Mutating a minibinder against a bacterial YhcH/YjgK/YiaL family protein

The target is a bacterial YhcH/YjgK/YiaL family protein.

Target sequence: MIIIDLENAEFRISPRGPLGKALEFLRRPGLENLPDGKYGIDGERVFAMVQRYETIALPEPRFEAHRKYIDVQYVAAGAEIIGCAPLPVMAVSEVYDEEKDICFGAVPGGSWTPLLLEAGGLAVLYPEDAHAPRLAAGAPGAVIKIVVKVASRF

Starting binder: QPLSPEERAAREVEYIRRQARAALRLKGRDPDDPRALRQQIAAVQQALYRHPPAGFPSPEDQAEYRAEVDRRLRELERELQ

Predicted structure:
């Protein structure tokens, strides 16, 4: 997993290739004004989803993982906590759904790391990264999230 | 505007500190407790360094950055005692 501010992202992410296309999109002005929905970047290889939600305080968050896509999760406004754990430590409760590209589970005993995403911050979540997004970073608050999906090559 | 190795290192260490403080708040812990903060900084570092930084113009620039991060983290750890 990578977690970094967008203005420093080239330090950990190559500007060439599909992750670089995600960064290019995220640097466009006015992203926080985009309506919720799906936006094409490079066909099915790279696309974005704009989401607006309130964060929630959960003592035992639900973790998820993907296989077909890498997530680049960017906070355009607000703040949240993303829980992070290696996929092998996730106890799967809902088996992988190939159509939705998702499985769900729990990380027992609090063996996960909370990571802060503030406005201008992003996380890159690979298939081996189990993650729990949308957690309150204090009191529940409004977030504008942009998730760029980048096709995996596993 | 490219950042110098020193500026990049300063931003990295401050980012790690912010992450550690946020984690303590989520756990209902005092984010200013020096022992808890040192332990949480180590946990954040372990999570981040699985993907080492890239995109340096040279191996020397990468080594300078890494040495500067290590120096700043040691300073922060001493300040938390």
């Amino acid at each position: 997993m990578i977690i970094i501010d967008l203005e420093n992202a080239e330090f950990r992410i190559s500007p060439r290739g599909p992750l670089g296309k995600a960064l290019e999109f995220l640097r466009r002005p006015g992203l926080e004004n985009l309506p919720d929905g799906k936006y094409g970047i490079d066909g099915e290889r790279v696309f974005a989803m704009v989401q607006r939600y309130e964060t929630i305080a959960l003592p035992e968050p639900r973790f998820e993982a993907h296989r077909k896509y890498i997530d680049v999760q960017y906070v355009a406004a607000g703040a949240e906590i993303i829980g992070c754990a290696p996929l092998p430590v996730m106890a799967v409760s809902e088996v992988y759904d190939e159509e939705k590209d998702i499985c769900f589970g729990a990380v027992p005993g609090g063996s996960w790391t909370p990571l802060l995403l503030e406005a201008g911050g992003l996380a890159v979540l690979y298939p081996e990264d189990a993650h729990a997004p949308r957690l309150a970073a204090g009191a529940p608050g409004a977030v504008i999230k942009i998730v760029v999906k980048v096709a995996s090559r596993f | 505007q490219p950042l110098s190795p020193e500026e990049r290192a300063a931003r990295e260490v401050e980012y790690i500190r912010r992450q550690a403080r946020a984690a303590l708040r989520l756990k209902g812990r005092d984010p200013d407790d020096p022992r808890a903060l040192r332990q949480q900084i180590a946990a954040v570092q372990q999570a981040l360094y699985r993907h080492p930084p890239a995109g340096f113009p040279s191996p020397e620039d990468q080594a300078e950055y890494r040495a500067e991060v290590d120096r700043r983290l040691r300073e922060l750890e001493r300040e938390l005692q």

All structures and binding outcomes here are computed predictions, not assay results.

1. Following R50->F, the target is predicted to be bound about as well as by the starting binder, which remains the parent sequence. This loop arginine forms a salt bridge with target D129, whereas phenylalanine rests against target E128. The salt bridge appears replaceable.

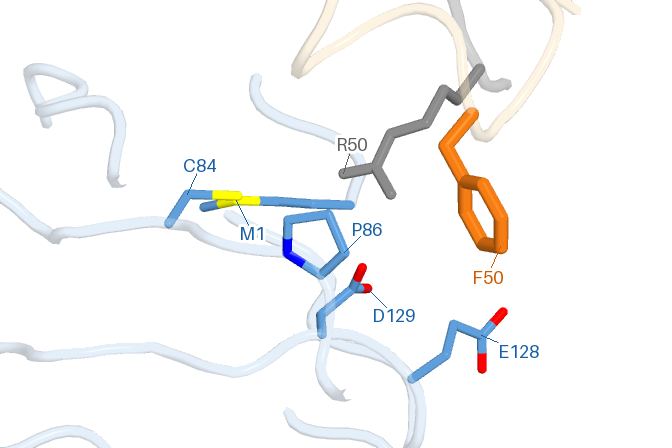
R50->F near target E128 and D129, with the old side chain gray, the new one orange and target residues blue. Here and below, any dashes link polar atoms that lie close in one sampled model; the text follows the consensus of the predictions, so the two can differ.

2. Predicted binding after A22->Y is about the same, so the mutation is dropped. In helix 1, tyrosine keeps alanine's contact with target L116, reaches target I81 and A137, and hydrogen-bonds to the A137 backbone. Losses elsewhere, including binder L26 against target W112, may offset these additions.

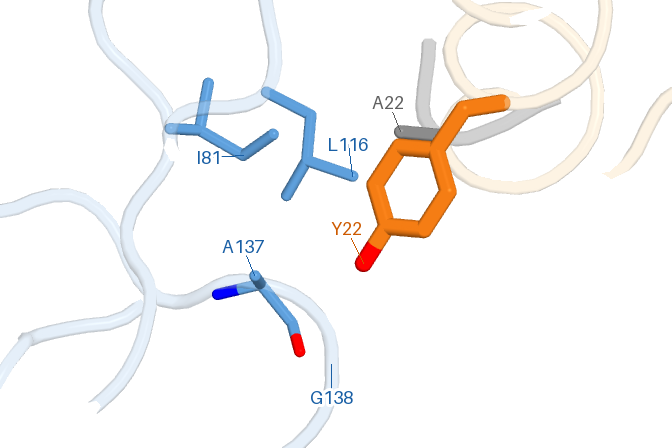
A22->Y with target I81, L116 and A137.

3. Variant R8->M + H51->F + F56->L gives predicted affinity parity and is not kept. Methionine in helix 1 lies against target F11, as arginine does. In the loop, position 56 lets go of target F11, and position 51 of target M1, I2, R12 and Y126. Neither original loop side chain seems essential in this combination.

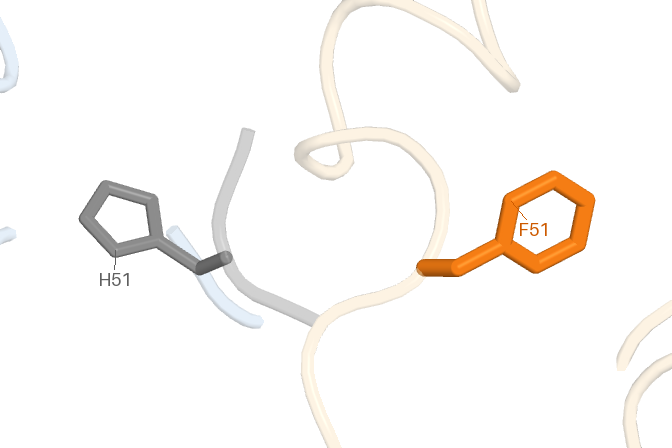
H51->F, with the old binder laid onto the new pose and no target residue near enough to draw.

4. Following K27->R, the target is predicted to be bound better, and this variant becomes the parent sequence. The helix 1 lysine has no stable partner, but arginine hydrogen-bonds to the backbone of target G110 and W112 and leans on target P114. Both are positive, so the gain probably comes from the broad guanidinium group, which can bridge several backbone carbonyls.

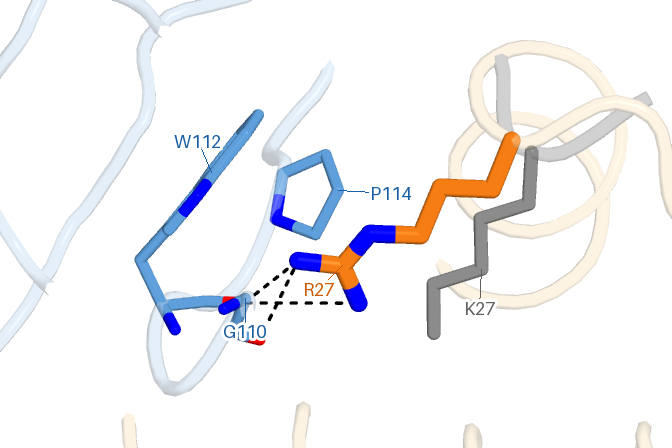
K27->R with target G110, W112 and P114.

5. Predicted binding after Q19->I + R27->S + H51->I is far weaker, and the parent sequence stands. No reliable pose emerges. In the parent, Q19 of helix 1 touches target L115 and L116 and hydrogen-bonds to the L116 backbone, while H51 meets target M1, I2 and Y126. Losing the hydrogen bonds of binder Q19 and R27 is a plausible cause, though no single mutation can be blamed.

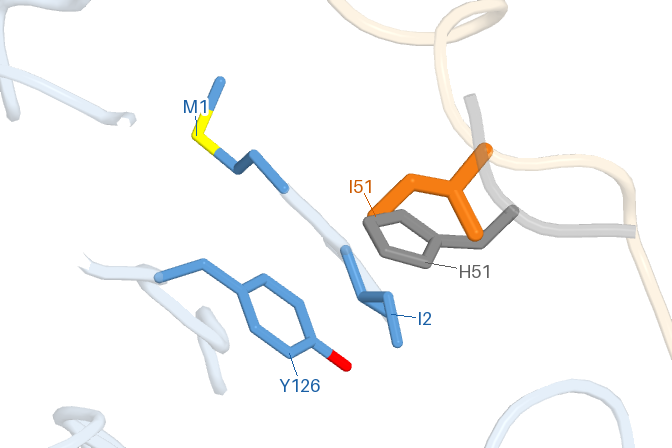
H51->I with target M1, I2 and Y126.

6. Variant E12->K gives a predicted affinity loss and is discarded. The helix 1 glutamate forms a salt bridge with target R12. Lysine finds a hydrogen bond to the backbone of target I3, but puts a positive charge beside that arginine. The new bond apparently cannot repay the lost charge pairing.

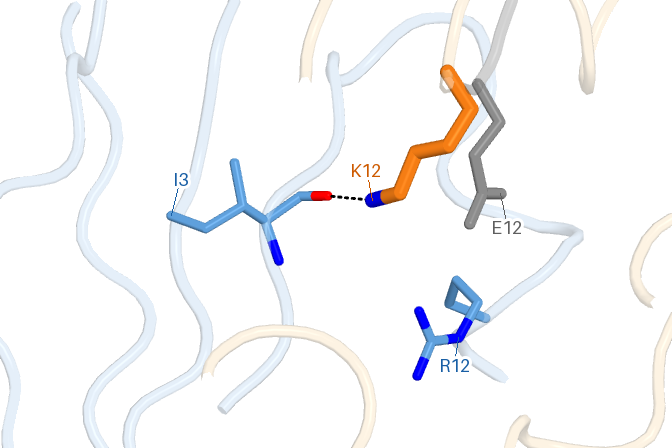
E12->K with target I3 and R12.

7. With R50->W, the target is expected to be bound about as well as by the parent sequence, which is retained. Tryptophan trades the salt bridge with target D129 for packing against target R12. A second aromatic replacement thus suggests that this loop position needs no charge.

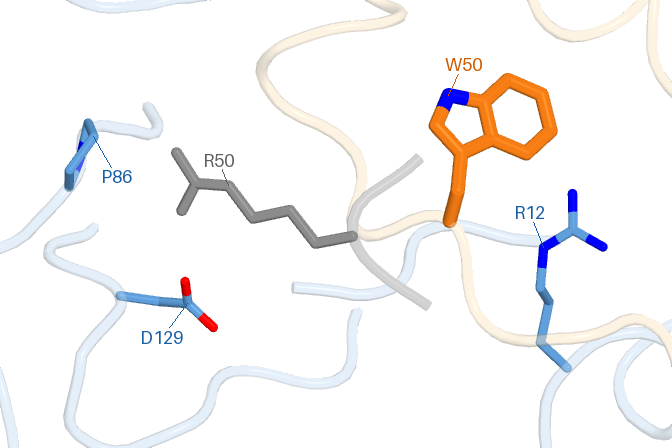
R50->W with target R12, P86 and D129.

8. Computed binding after A47->L is far weaker, so alanine stays. This helix 2 residue only grazes target M1, and the leucine variant cannot be placed with confidence. The contacts do not explain the loss, though there may be no room for a larger side chain.

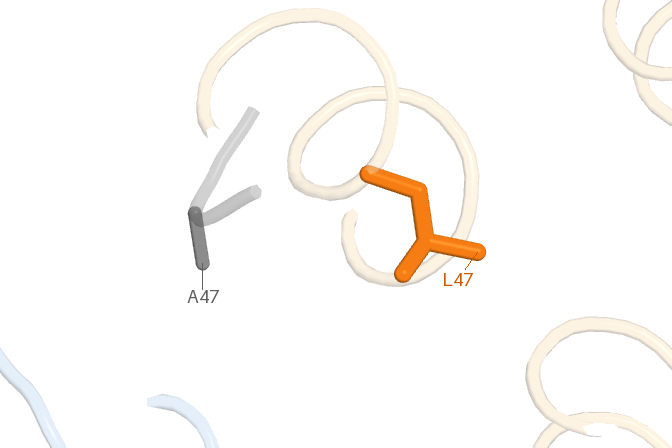
A47->L laid onto the earlier design's pose, with no target residue near enough to draw.

9. Variant A43->Y gives predicted affinity parity and is set aside. Alanine and tyrosine alike only brush target T113. This helix 2 position probably lies at the rim, where a large ring fits without being usefully buried.

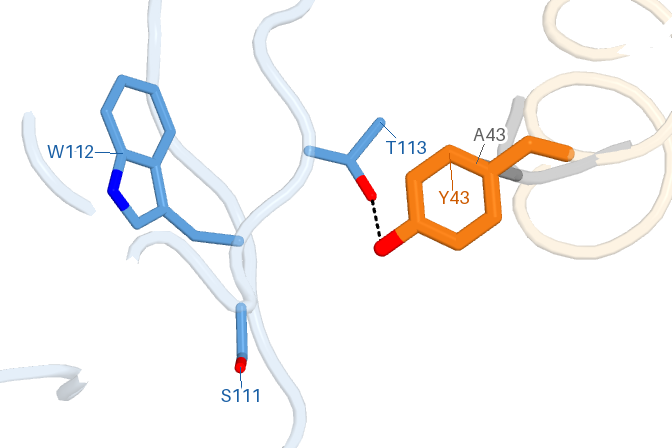
A43->Y with target S111, W112 and T113.

10. Following R8->L, the target is modelled as bound about equally well, and the parent sequence is unchanged. Leucine preserves the contact with target F11 and adds target N8. As with methionine, a nonpolar chain seems an adequate substitute for arginine beside the aromatic ring.

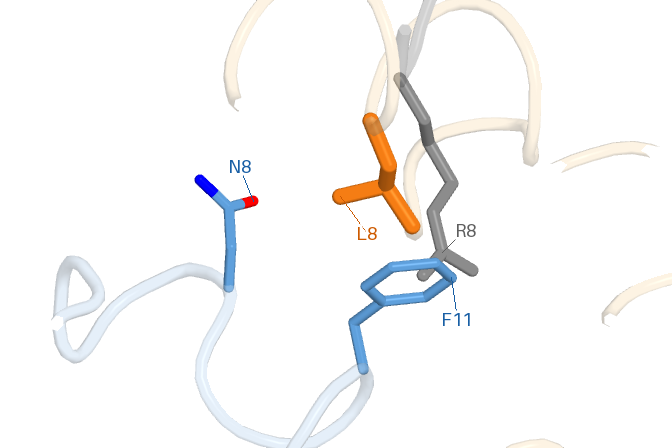
R8->L with target N8 and F11.

11. Predicted binding after L26->F is far stronger, and the mutation joins the parent sequence. The helix 1 leucine sits against target I81, W112 and P114. Phenylalanine keeps these and extends to target L135, while neighboring binder R27 gains a hydrogen bond to the backbone of target G109. The larger, flat ring probably fills this hydrophobic patch more completely.

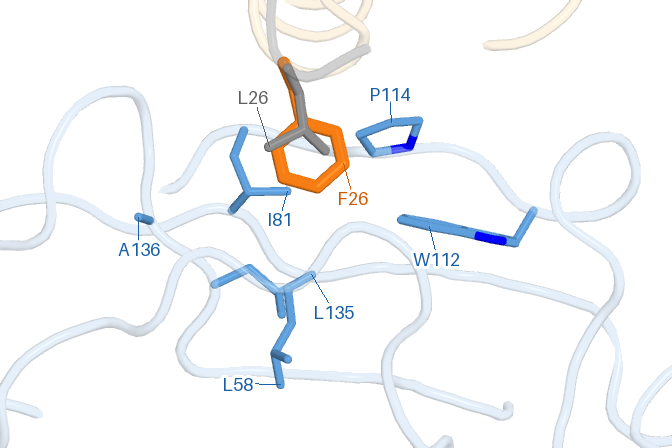
L26->F with target I81, W112, P114 and L135.

12. Variant Q1->G + R8->F + R66->Q gives predicted affinity parity and is not carried forward. Binder positions 1, at the N-terminus, and 66, in helix 3, have no lasting target contact before or after. Phenylalanine at position 8 covers target I4 and F11 but gives up arginine's hydrogen bond to the F11 backbone, perhaps an even exchange.

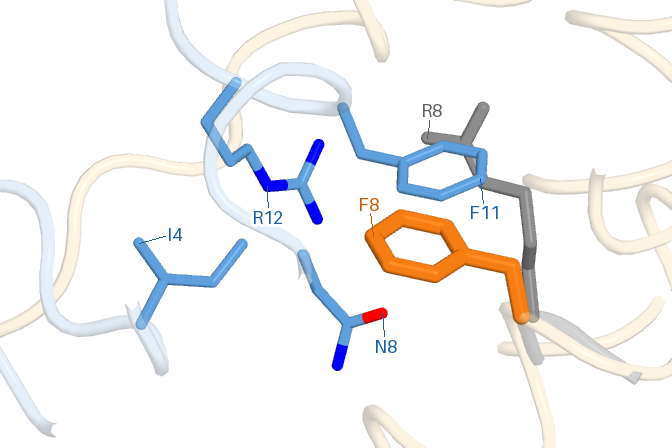
R8->F with target I4, N8, F11 and R12.

13. Following L48->Y + P52->Q + A54->H, the target is predicted to be bound about as well as by the parent sequence, which stays. Position 48 in helix 2 still meets target I3, and loop position 52 still skims target R12. Histidine at 54 adds target I13 and preserves the backbone-to-backbone hydrogen bond with target F11, a bond that needs no particular side chain.

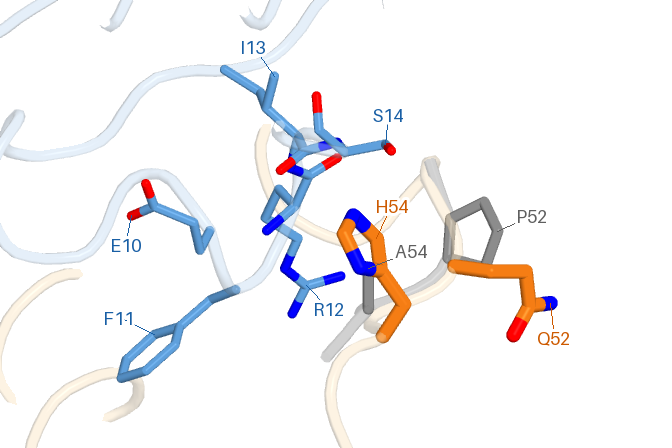
A54->H and P52->Q with target F11, R12 and I13.

14. Modelled binding after A23->W + F26->Y + R50->N is far weaker, and the variant is rejected. The binder shifts on the target. Tryptophan in helix 1 touches target T113 as well as P114, tyrosine loses target L135, and asparagine loses the salt bridge with target D129. Since position 50 tolerates other replacements, crowding at 23 or a hydroxyl in the hydrophobic patch is the likelier cause, but neither is tested alone.

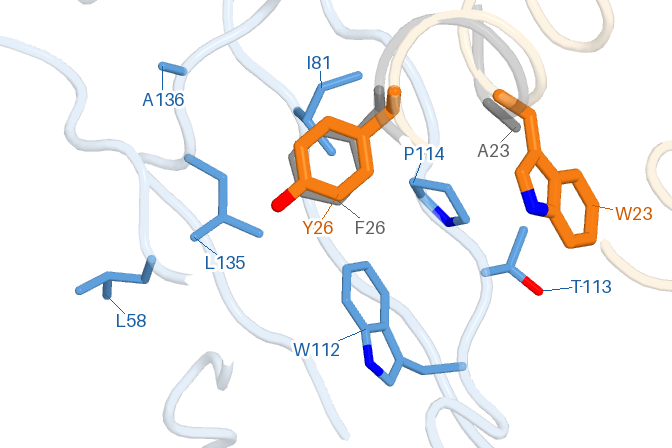
F26->Y and A23->W with target I81, W112, T113, P114 and L135.

15. Variant Y15->L gives a large predicted affinity loss, so tyrosine remains. Its ring, in helix 1, spans target I3 and I4, while leucine reaches only I4. The pose moves, separating binder F26 from target L135 and binder R27 from target G109. The tyrosine may therefore help seat the whole helix.

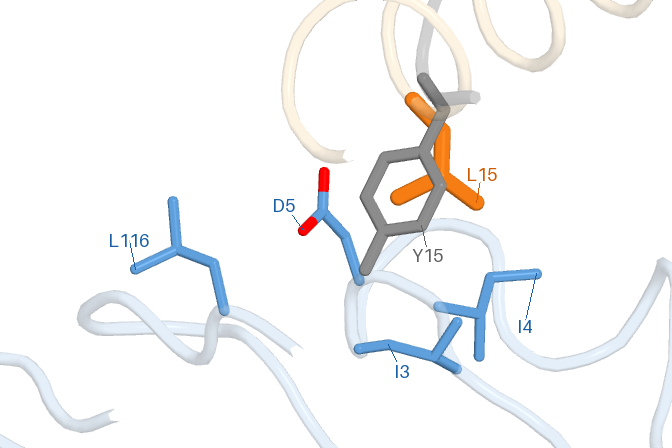
Y15->L with target I3, I4, D5 and L116.

16. Following E12->S, the target is predicted to be bound far worse than by the parent sequence, which is kept. No trustworthy pose is found. Short, neutral serine cannot replace the salt bridge with target R12. Together with the lysine variant, this suggests that the acid itself matters, beyond merely avoiding repulsion.

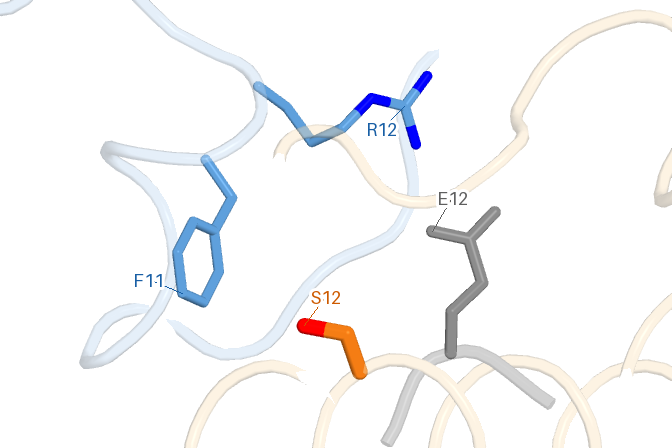
E12->S with target F11 and R12.

17. Predicted binding after P2->R + R8->F + R11->Y is stronger, and all three mutations are kept. Arginine in the N-terminal loop reaches target F11, where proline has no steady contact, and phenylalanine again covers target I4 and F11. In helix 1, binder R11 offers a hydrogen bond to target N8; tyrosine instead lies along target I4, D5 and N8 and hydrogen-bonds to both the side chain and backbone of D5. R8->F brings no gain in variant 12, which points to the other mutations or to the combination, without isolating any.

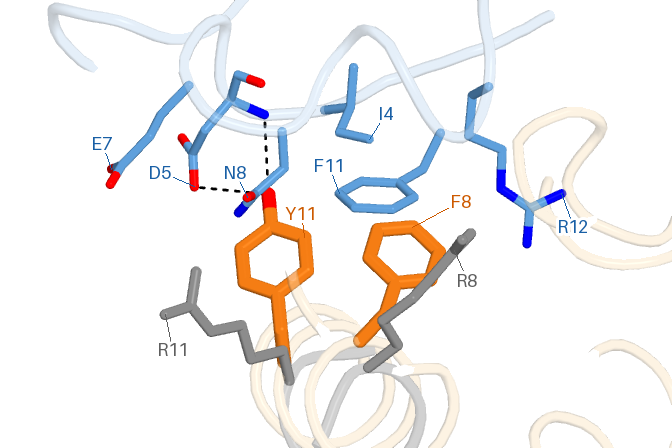
R11->Y and R8->F with target I4, D5, N8 and F11.

The best design overall is variant 17, carrying P2->R + R8->F + R11->Y + L26->F + K27->R. It is predicted to bind far better than the starting binder, with a confidently modelled interface.

Final binder: QRLSPEEFAAYEVEYIRRQARAALRFRGRDPDDPRALRQQIAAVQQALYRHPPAGFPSPEDQAEYRAEVDRRLRELERELQ

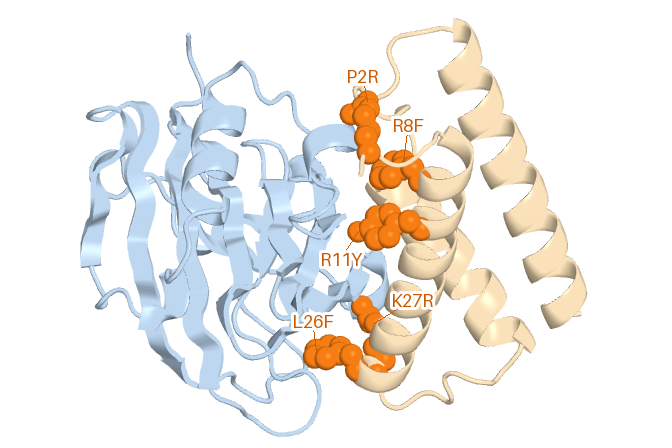
The final complex, with the target pale blue, the binder pale orange and side chains that differ from the start as orange spheres.

The predictions favor a binder whose helix 1 carries most of the interface. The clearest preferences are phenylalanine at 26 for the hydrophobic patch of target I81, W112, P114 and L135, arginine at 27 for the nearby target backbone, glutamate at 12 opposite target R12, and tyrosine at 15 against target I3. Binder R2, F8 and Y11 are favored as a set around the target's N-terminal segment. Binder Q19 hydrogen-bonds to the backbone of target L116, though it is never changed alone.

Binder positions 8, 22, 43 and 50 accept the single replacements tried without predicted benefit. The predictions argue against removing the acid at 12, shrinking 15 to leucine or enlarging A47 to leucine. They also disfavor Q19->I + R27->S + H51->I and A23->W + F26->Y + R50->N, each judged only as a group.